Questions about a minibinder for a bacterial N-acetyltransferase

The target is a bacterial N-acetyltransferase: MNKISPLATIGKNVTIGAFCIIEDDVIIGDNVIIEAYAMVLRGATIGSGTKLGTYTKVGKGASIGENCSFTSYCEIRDNCKLGNSVSMGSRCTLSANTIVEDDVIMKYGFVVTDTADLRRNNEKKTGMLKRGSRYGANVVIMPSVTVGVNSEIGACSQVRHDVPDNEIWYGSPAKFYKKVE

The starting binder is: SEAEVARIKEQLYPLRRQLLSLQRQIVAAQIRGGKAGKREERRLKREKRRVRQQYRQTLARLPPGHNMYNNNQ

Predicted structure:
Amino acid sequence: MNKISPLATIGKNVTIGAFCIIEDDVIIGDNVIIEAYAMVLRGATIGSGTKLGTYTKVGKGASIGENCSFTSYCEIRDNCKLGNSVSMGSRCTLSANTIVEDDVIMKYGFVVTDTADLRRNNEKKTGMLKRGSRYGANVVIMPSVTVGVNSEIGACSQVRHDVPDNEIWYGSPAKFYKKVE
Amino acid sequence: SEAEVARIKEQLYPLRRQLLSLQRQIVAAQIRGGKAGKREERRLKREKRRVRQQYRQTLARLPPGHNMYNNNQ
């Protein structure tokens, strides 16, 4: 049984699977598919054509653009701002306030973190993923990191510093490998 | 009637598209920041409230038992 707020605004041709929660003030565009066990929390926005896979949670006030795809078990935390044509594989987590620009691709297990010093858990910062950047499986983006336009981060890398536009980095800690062609 | 329900729904769809557009503009203003960005954000949020009120007023005219989505359960 779904729990869908009458205060949500829902577009044409929207499909909502079993056991979903959609809270007040949510705005859902046209042709959106929300699979089973998804949660869309108060004030979030889902752009037209976007698909939320099973067990995906969209946090309060998060804004997701058009034609995005989230496979399953993804968590987009509060107030994240995602552009259009963003792709997230299974089990990705974006810490609150993360900014993801258009055409970003994140493979499964990708994480943006918000805590640089575990002993100081009262100060949280998050990253910015610029247009067209691509992230292999199980990449970790450390707090306050910006990854530049069209840059690529190899699987299993830990990114501790800003990555310029059009570069490929990998490793833990990630280091420059070469320019994107 | 079915025809009246369809007419009400057709009035609601443009309002939803407008709410989506306003939300994207609010996000852009938030990212720009500064005094100008905050002023634009406040203006856009006021307009979003007005459009949401129109949506809710129009939605209230639907007969009981009707909704705006496809529930596959």

The structures and binding effects described here are computed predictions, and none is a measurement.

In the binder's first helix, V27 rests on target K81, while K48 in the second grazes target I27. Is the interaction likely to be reinforced by V27N and K48L?

Prediction: Yes, greatly, and this mutant becomes the parent. The binder shifts, N27 hydrogen-bonds to target S63 and the L82 backbone, and L48 lies against target I27. Each side chain plausibly suits its neighbors, one polar and one greasy, but their contributions cannot be separated.

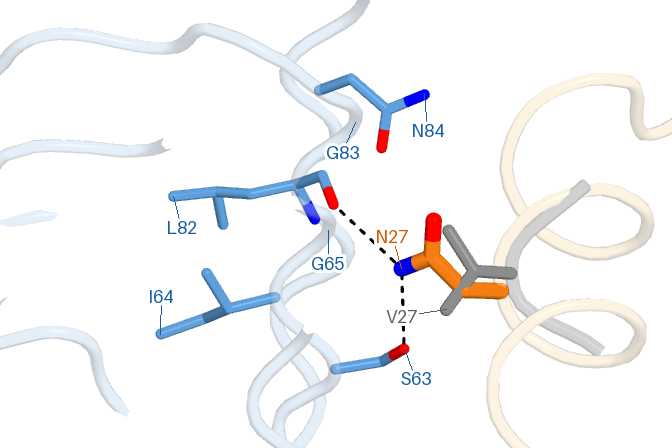
V27N near target S63 and L82, with the old binder laid onto the new pose, the old side chain gray, the new one orange and target residues blue. Dashes in these pictures mark polar contacts in a single prediction; the discussion ignores those that don't recur across predictions.

Binder R24 skims target E66, Q30 hydrogen-bonds to target S63, and L48 meets target I27. Is a mutant with R24W, Q30L and L48F likely to gain or lose affinity?

Prediction: It likely loses a great deal. The pose moves, W24 finds only glancing contacts, and F48 stays on target I27. L30 touches target K81 but cannot hydrogen-bond to S63, which may be part of the cost.

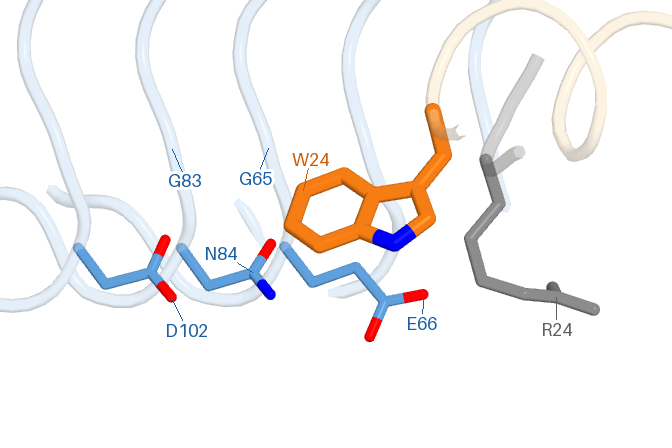
R24W beside target G65, E66, G83 and N84.

Binder N27 hydrogen-bonds to target S63 and L82, and R52 forms a salt bridge and a backbone hydrogen bond with target D25. What happens to binding with N27L and R52V?

Prediction: It gets much weaker. L27 leans on target S63 and K81 without hydrogen bonds, and V52 has no lasting contact. Either loss of polar pairing could be responsible.

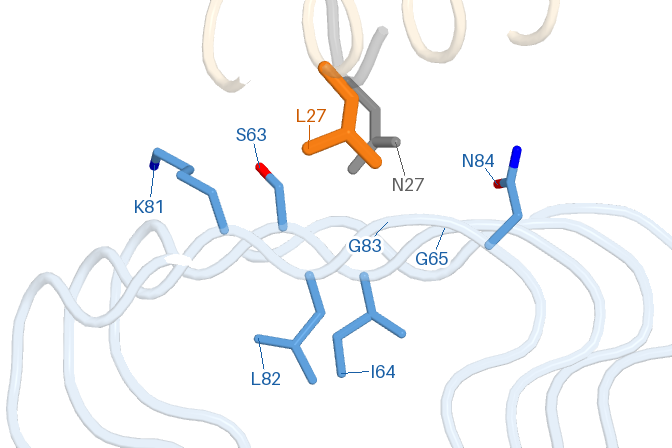
N27L among target S63, K81 and L82.

Binder N27 bonds to target S63 and L82, while Y69, in the tail loop, sits against target I4 and I10. Are N27K and Y69Q likely to reinforce the interaction?

Prediction: No, it is likely left about as is, and the parent stays. K27 keeps hydrogen bonds to both partners, suggesting that a different donor can serve here. Q69 gives up target I10 but bonds to the backbone of target S5, P6 and A8, perhaps an even trade.

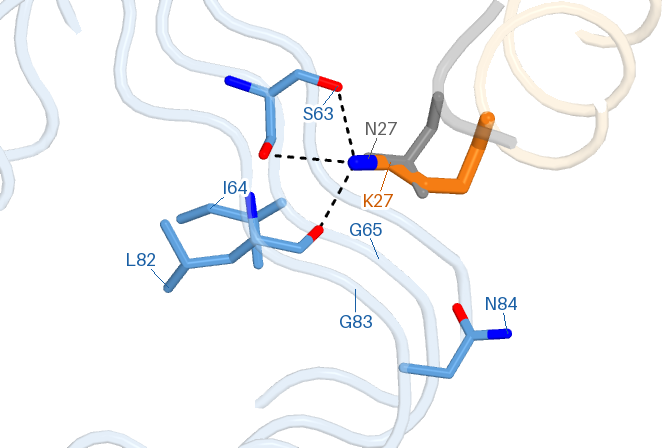
N27K near target S63, G65 and L82.

Binder R52 and R56 both form salt bridges with target D25, and R56 also touches target L7. Does the R52V, R56K mutant gain or lose affinity?

Prediction: Likely neither, so the parent is kept. V52 falls out of contact, but K56 preserves both interactions of R56. One positive partner for target D25 may be enough, which points to N27L as the likelier culprit in the earlier R52V mutant.

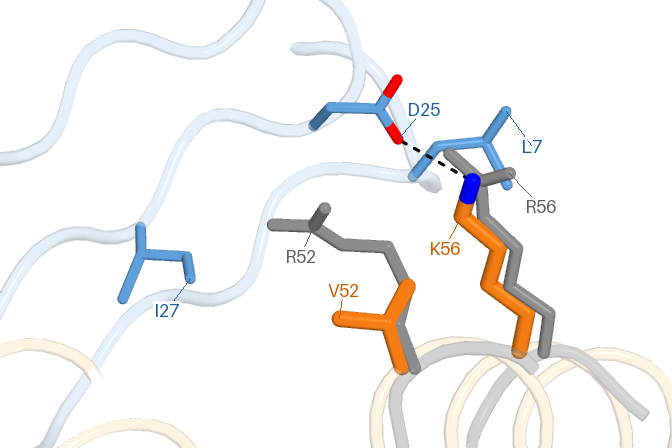
R56K and R52V near target L7, D25 and I27.

Binder R24 brushes target E66, I31 nestles against target K81, L82, G83 and E101, and R52 pairs with target D25. What happens to binding with R24N, I31R and R52A?

Prediction: It gets far weaker, and the binder cannot be placed reliably on the target. Arginine at 31 might be unwelcome beside target K81, but there are no dependable contacts to explain the result.

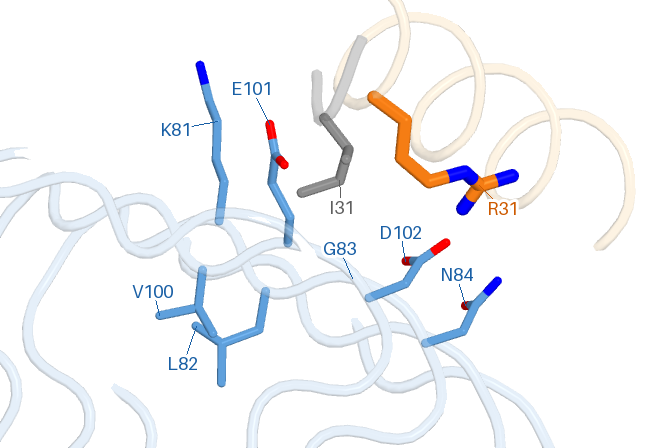
I31R near target K81, L82, G83 and E101.

Binder L48 touches target I27, and R52 pairs with target D25. Is the interaction likely to be reinforced by L48F and R52E?

Prediction: No, it is likely undermined badly. F48 keeps the contact, while E52 puts a negative charge near target D25. Repulsion is a plausible cause, although both mutants carrying L48F fare poorly, so the ring may share the blame.

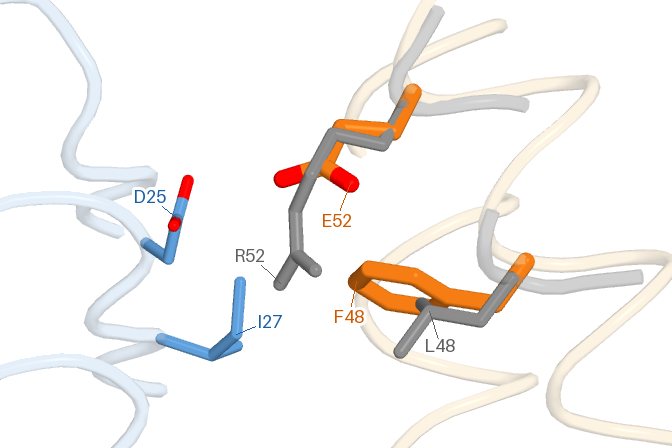
R52E and L48F beside target D25 and I27.

Binder R16 touches target T9 and bonds to the I10 backbone, I31 sits on the patch around target K81, and Y55 just reaches target T9. Is affinity likely to rise or fall with R16H, I31K and Y55F?

Prediction: It likely falls sharply. In a shifted pose, H16 hydrogen-bonds to target T9 and the I28 backbone, and F55 rests on T9, but K31 only skims target E101. Lost packing at 31, along with lost hydrogen bonds from binder N27 and Q30, may outweigh the gains.

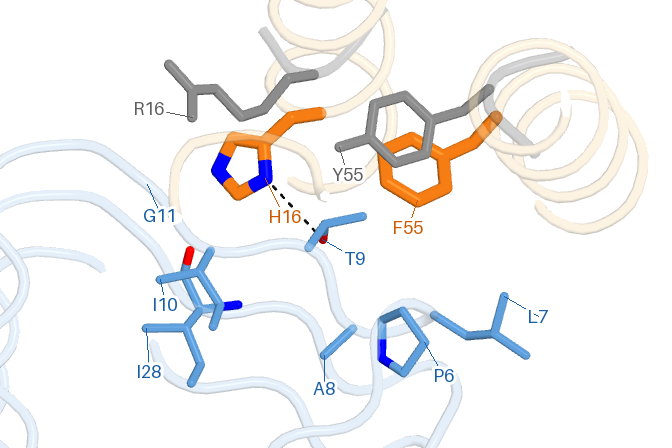
R16H and Y55F around target T9, I10, G11 and I28.

Binder L19 lies on target T9, while Y55 and L59 lightly touch target T9 and P6, respectively. What happens to binding with L19I, Y55M and L59A?

Prediction: It gets much weaker. The binder moves, I19 trades target T9 for I27, M55 settles on T9, and A59 is out of reach. Binder R16 also loses its backbone hydrogen bond. Isoleucine's branching may fit poorly, though no swap is isolated.

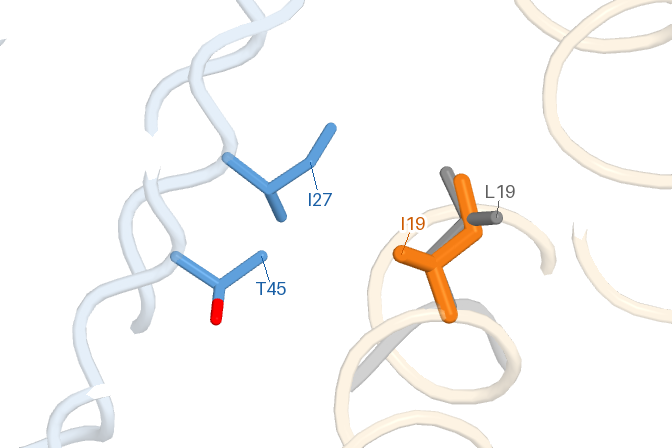
L19I near target I27 and T45, with the old binder laid onto the new pose.

Binder L20 rests on target G29, N27 bonds to target S63 and L82, and R52 pairs with target D25. Are L20M, N27L and R52I likely to reinforce the interaction?

Prediction: No, they likely undermine it severely. M20 spreads across target I27, I28 and G29, and I52 grazes target I27. L27 again makes no hydrogen bonds, and binder Q30 loses its own to target S63, supporting the idea that this spot needs a polar partner.

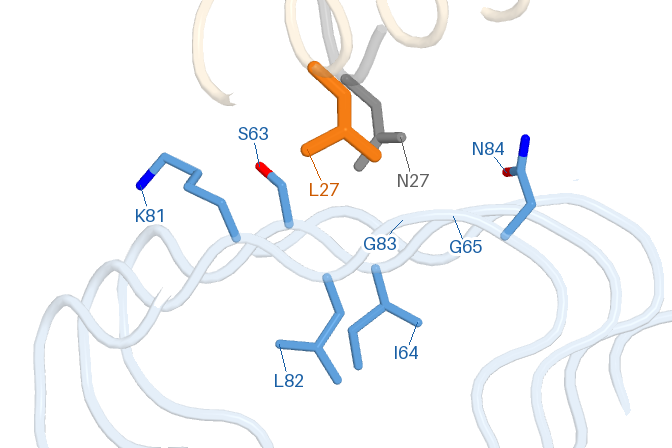
N27L beside target S63, K81 and L82.

Binder L19 touches target T9, L48 touches target I27, and N70 is in faint contact with target V14. Does a mutant with L19R, L48G and N70R gain or lose affinity?

Prediction: It likely loses a lot. R19 hydrogen-bonds to target T9 and reaches target I27, but G48 and R70 make no stable contact, and the pose shifts. Glycine removes a greasy contact and may also loosen the helix.

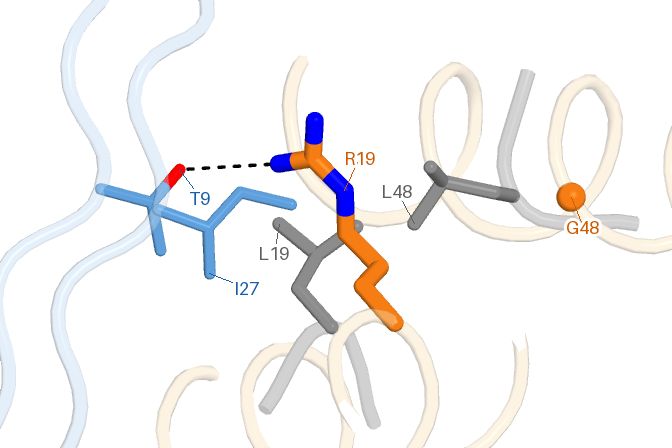
L19R and L48G near target T9 and I27.

Binder R16 meets target T9 and the I10 backbone, R52 pairs with target D25, and T58 has no regular partner. What happens to binding with R16V, R52M and T58I?

Prediction: It improves, and this mutant becomes the parent. V16 fits against target I10 and G11, M52 spans target D25 and I27, and I58 remains out of contact. The pose shifts, bringing binder Y13 onto target G11 and K12 and binder R17 into a salt bridge with target D30. These gains may outweigh the hydrogen bonds lost, including N27's to target L82, but no single swap can be credited.

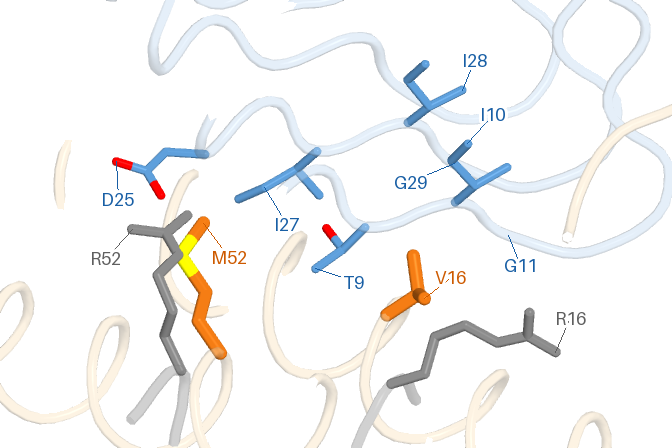
R16V and R52M near target I10, G11, D25 and I27.

In this parent, Q23 touches target T45, and Y69 covers target I4, I10, V14 and I16. Is the interaction likely to be reinforced by Q23H and Y69I?

Prediction: No, it is likely undermined. H23 still meets target T45, but I69 reaches only target I4 and I10, and binder M52 loses its contacts. The smaller side chain probably covers this greasy patch less well.

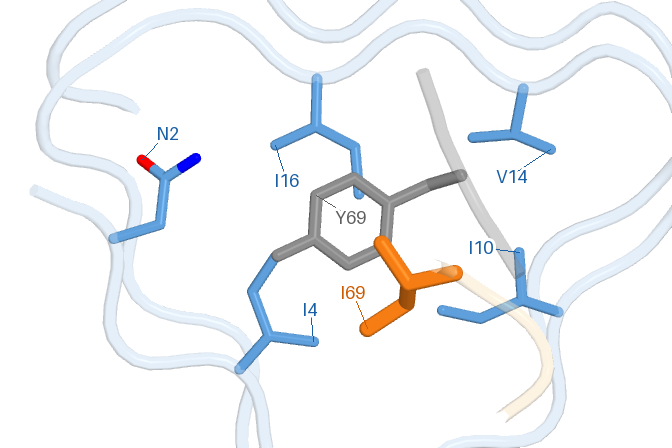
Y69I among target I4, I10, V14 and I16.

Binder Y13 lies along target G11 and K12, while Y55 touches target T9 and bonds to the I10 backbone. Is the Y13L, Y55K mutant likely to gain or lose affinity?

Prediction: It likely loses affinity. L13 keeps both neighbors, and K55 hydrogen-bonds to target L7 and T9 and pairs with target D25. However, the pose shifts and binder V16, L19 and M52 each lose a contact, which the new polar links apparently do not repay.

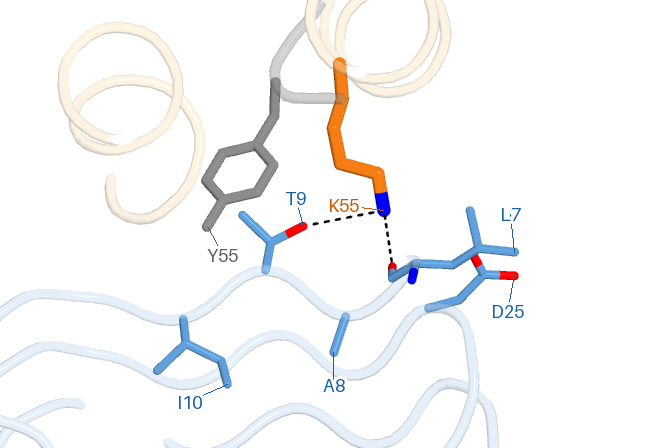
Y55K near target L7, T9, I10 and D25.

Binder L19 bridges target T9 and I27, and N71 skims target N2, T15 and I16. What happens to binding with L19F and N71G?

Prediction: It gets much weaker. F19 keeps both partners and G71 loses touch, while binder M52 loses its contacts and Y55 its backbone hydrogen bond. The ring may crowd these neighbors, or glycine may slacken the tail.

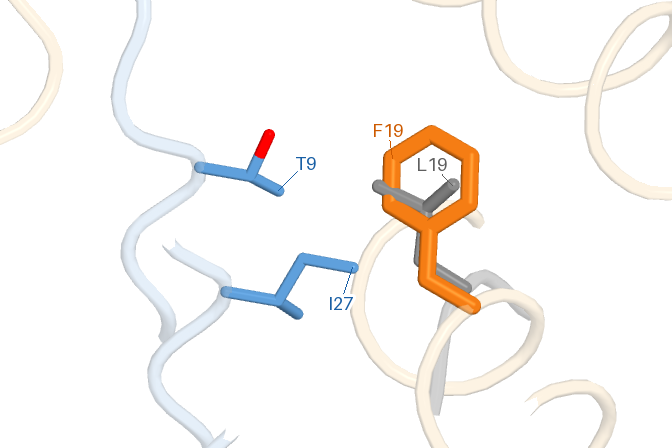
L19F against target T9 and I27.

Binder Y13 rests on target G11 and K12, and L20 on target I27. Are Y13E and L20A likely to reinforce the interaction?

Prediction: No, they likely weaken it greatly. E13 forms a salt bridge with target K12, but A20 no longer reaches the target. Binder V16 loses its packing and R17 its salt bridge, so one new charge pair seems a poor substitute.

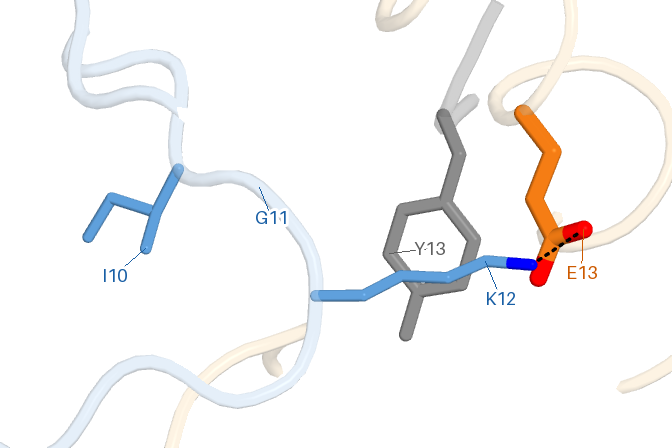
Y13E beside target G11 and K12.

Binder L19 touches target T9 and I27, while R56 bonds to the target's L7 backbone and pairs with its D25. Does affinity rise or fall with L19I and R56M?

Prediction: It likely falls. I19 again misses target T9, M56 only rests on target L7, and binder M52 loses its contacts. With methionine at both 52 and 56, target D25 has no salt bridge, a plausible part of the cost.

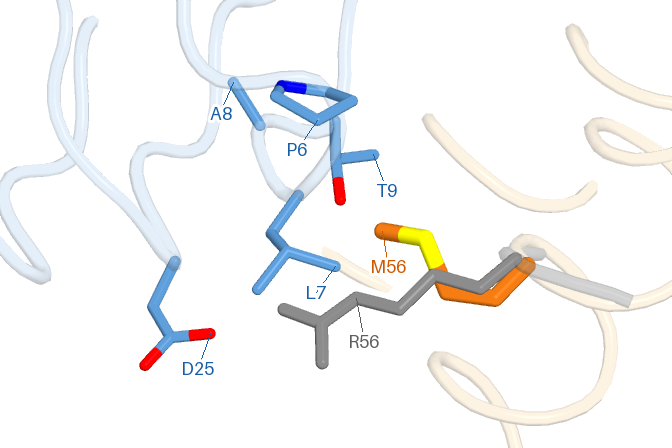
R56M near target L7 and D25.

The best design overall carries V27N, K48L, R16V, R52M and T58I, and is predicted to bind far better than the start: SEAEVARIKEQLYPLVRQLLSLQRQINAAQIRGGKAGKREERRLKRELRRVMQQYRQILARLPPGHNMYNNNQ

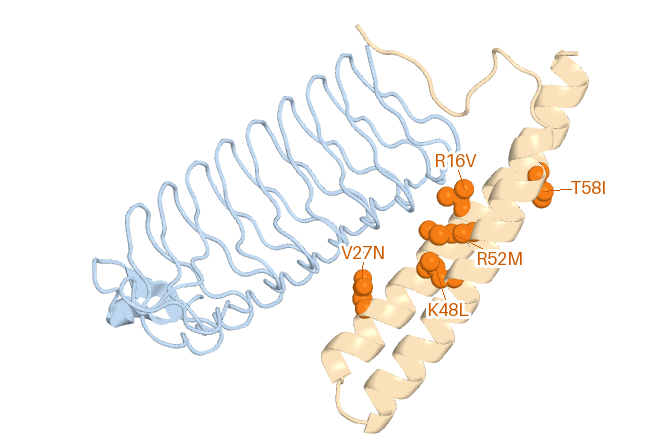
The final complex, with the target pale blue, the binder pale orange and side chains that differ from the start as orange spheres.

What does this target want from a binder? The predictions favor nonpolar side chains over the target loops carrying T9, I10, G11 and I27: binder V16, L19, L20 and M52, flanked by tyrosines at 13 and 55. They favor a hydrogen-bond donor at binder 27 for target S63, with Q30 and I31 against target K81. Positive charges at binder 56 and 17 meet target D25 and D30. In the tail, Y69 covers the target's greasy patch around I4 and I10, while N70 and N72 pair backbone to backbone with the target stretch from V14 to I16.

The predictions disfavor leucine at binder 27, a positive charge at 31, a negative charge at 52, replacing L19, shrinking L20, phenylalanine or glycine at 48, and leaving target D25 without a positive partner. Because every mutant combines swaps, these preferences are inferences.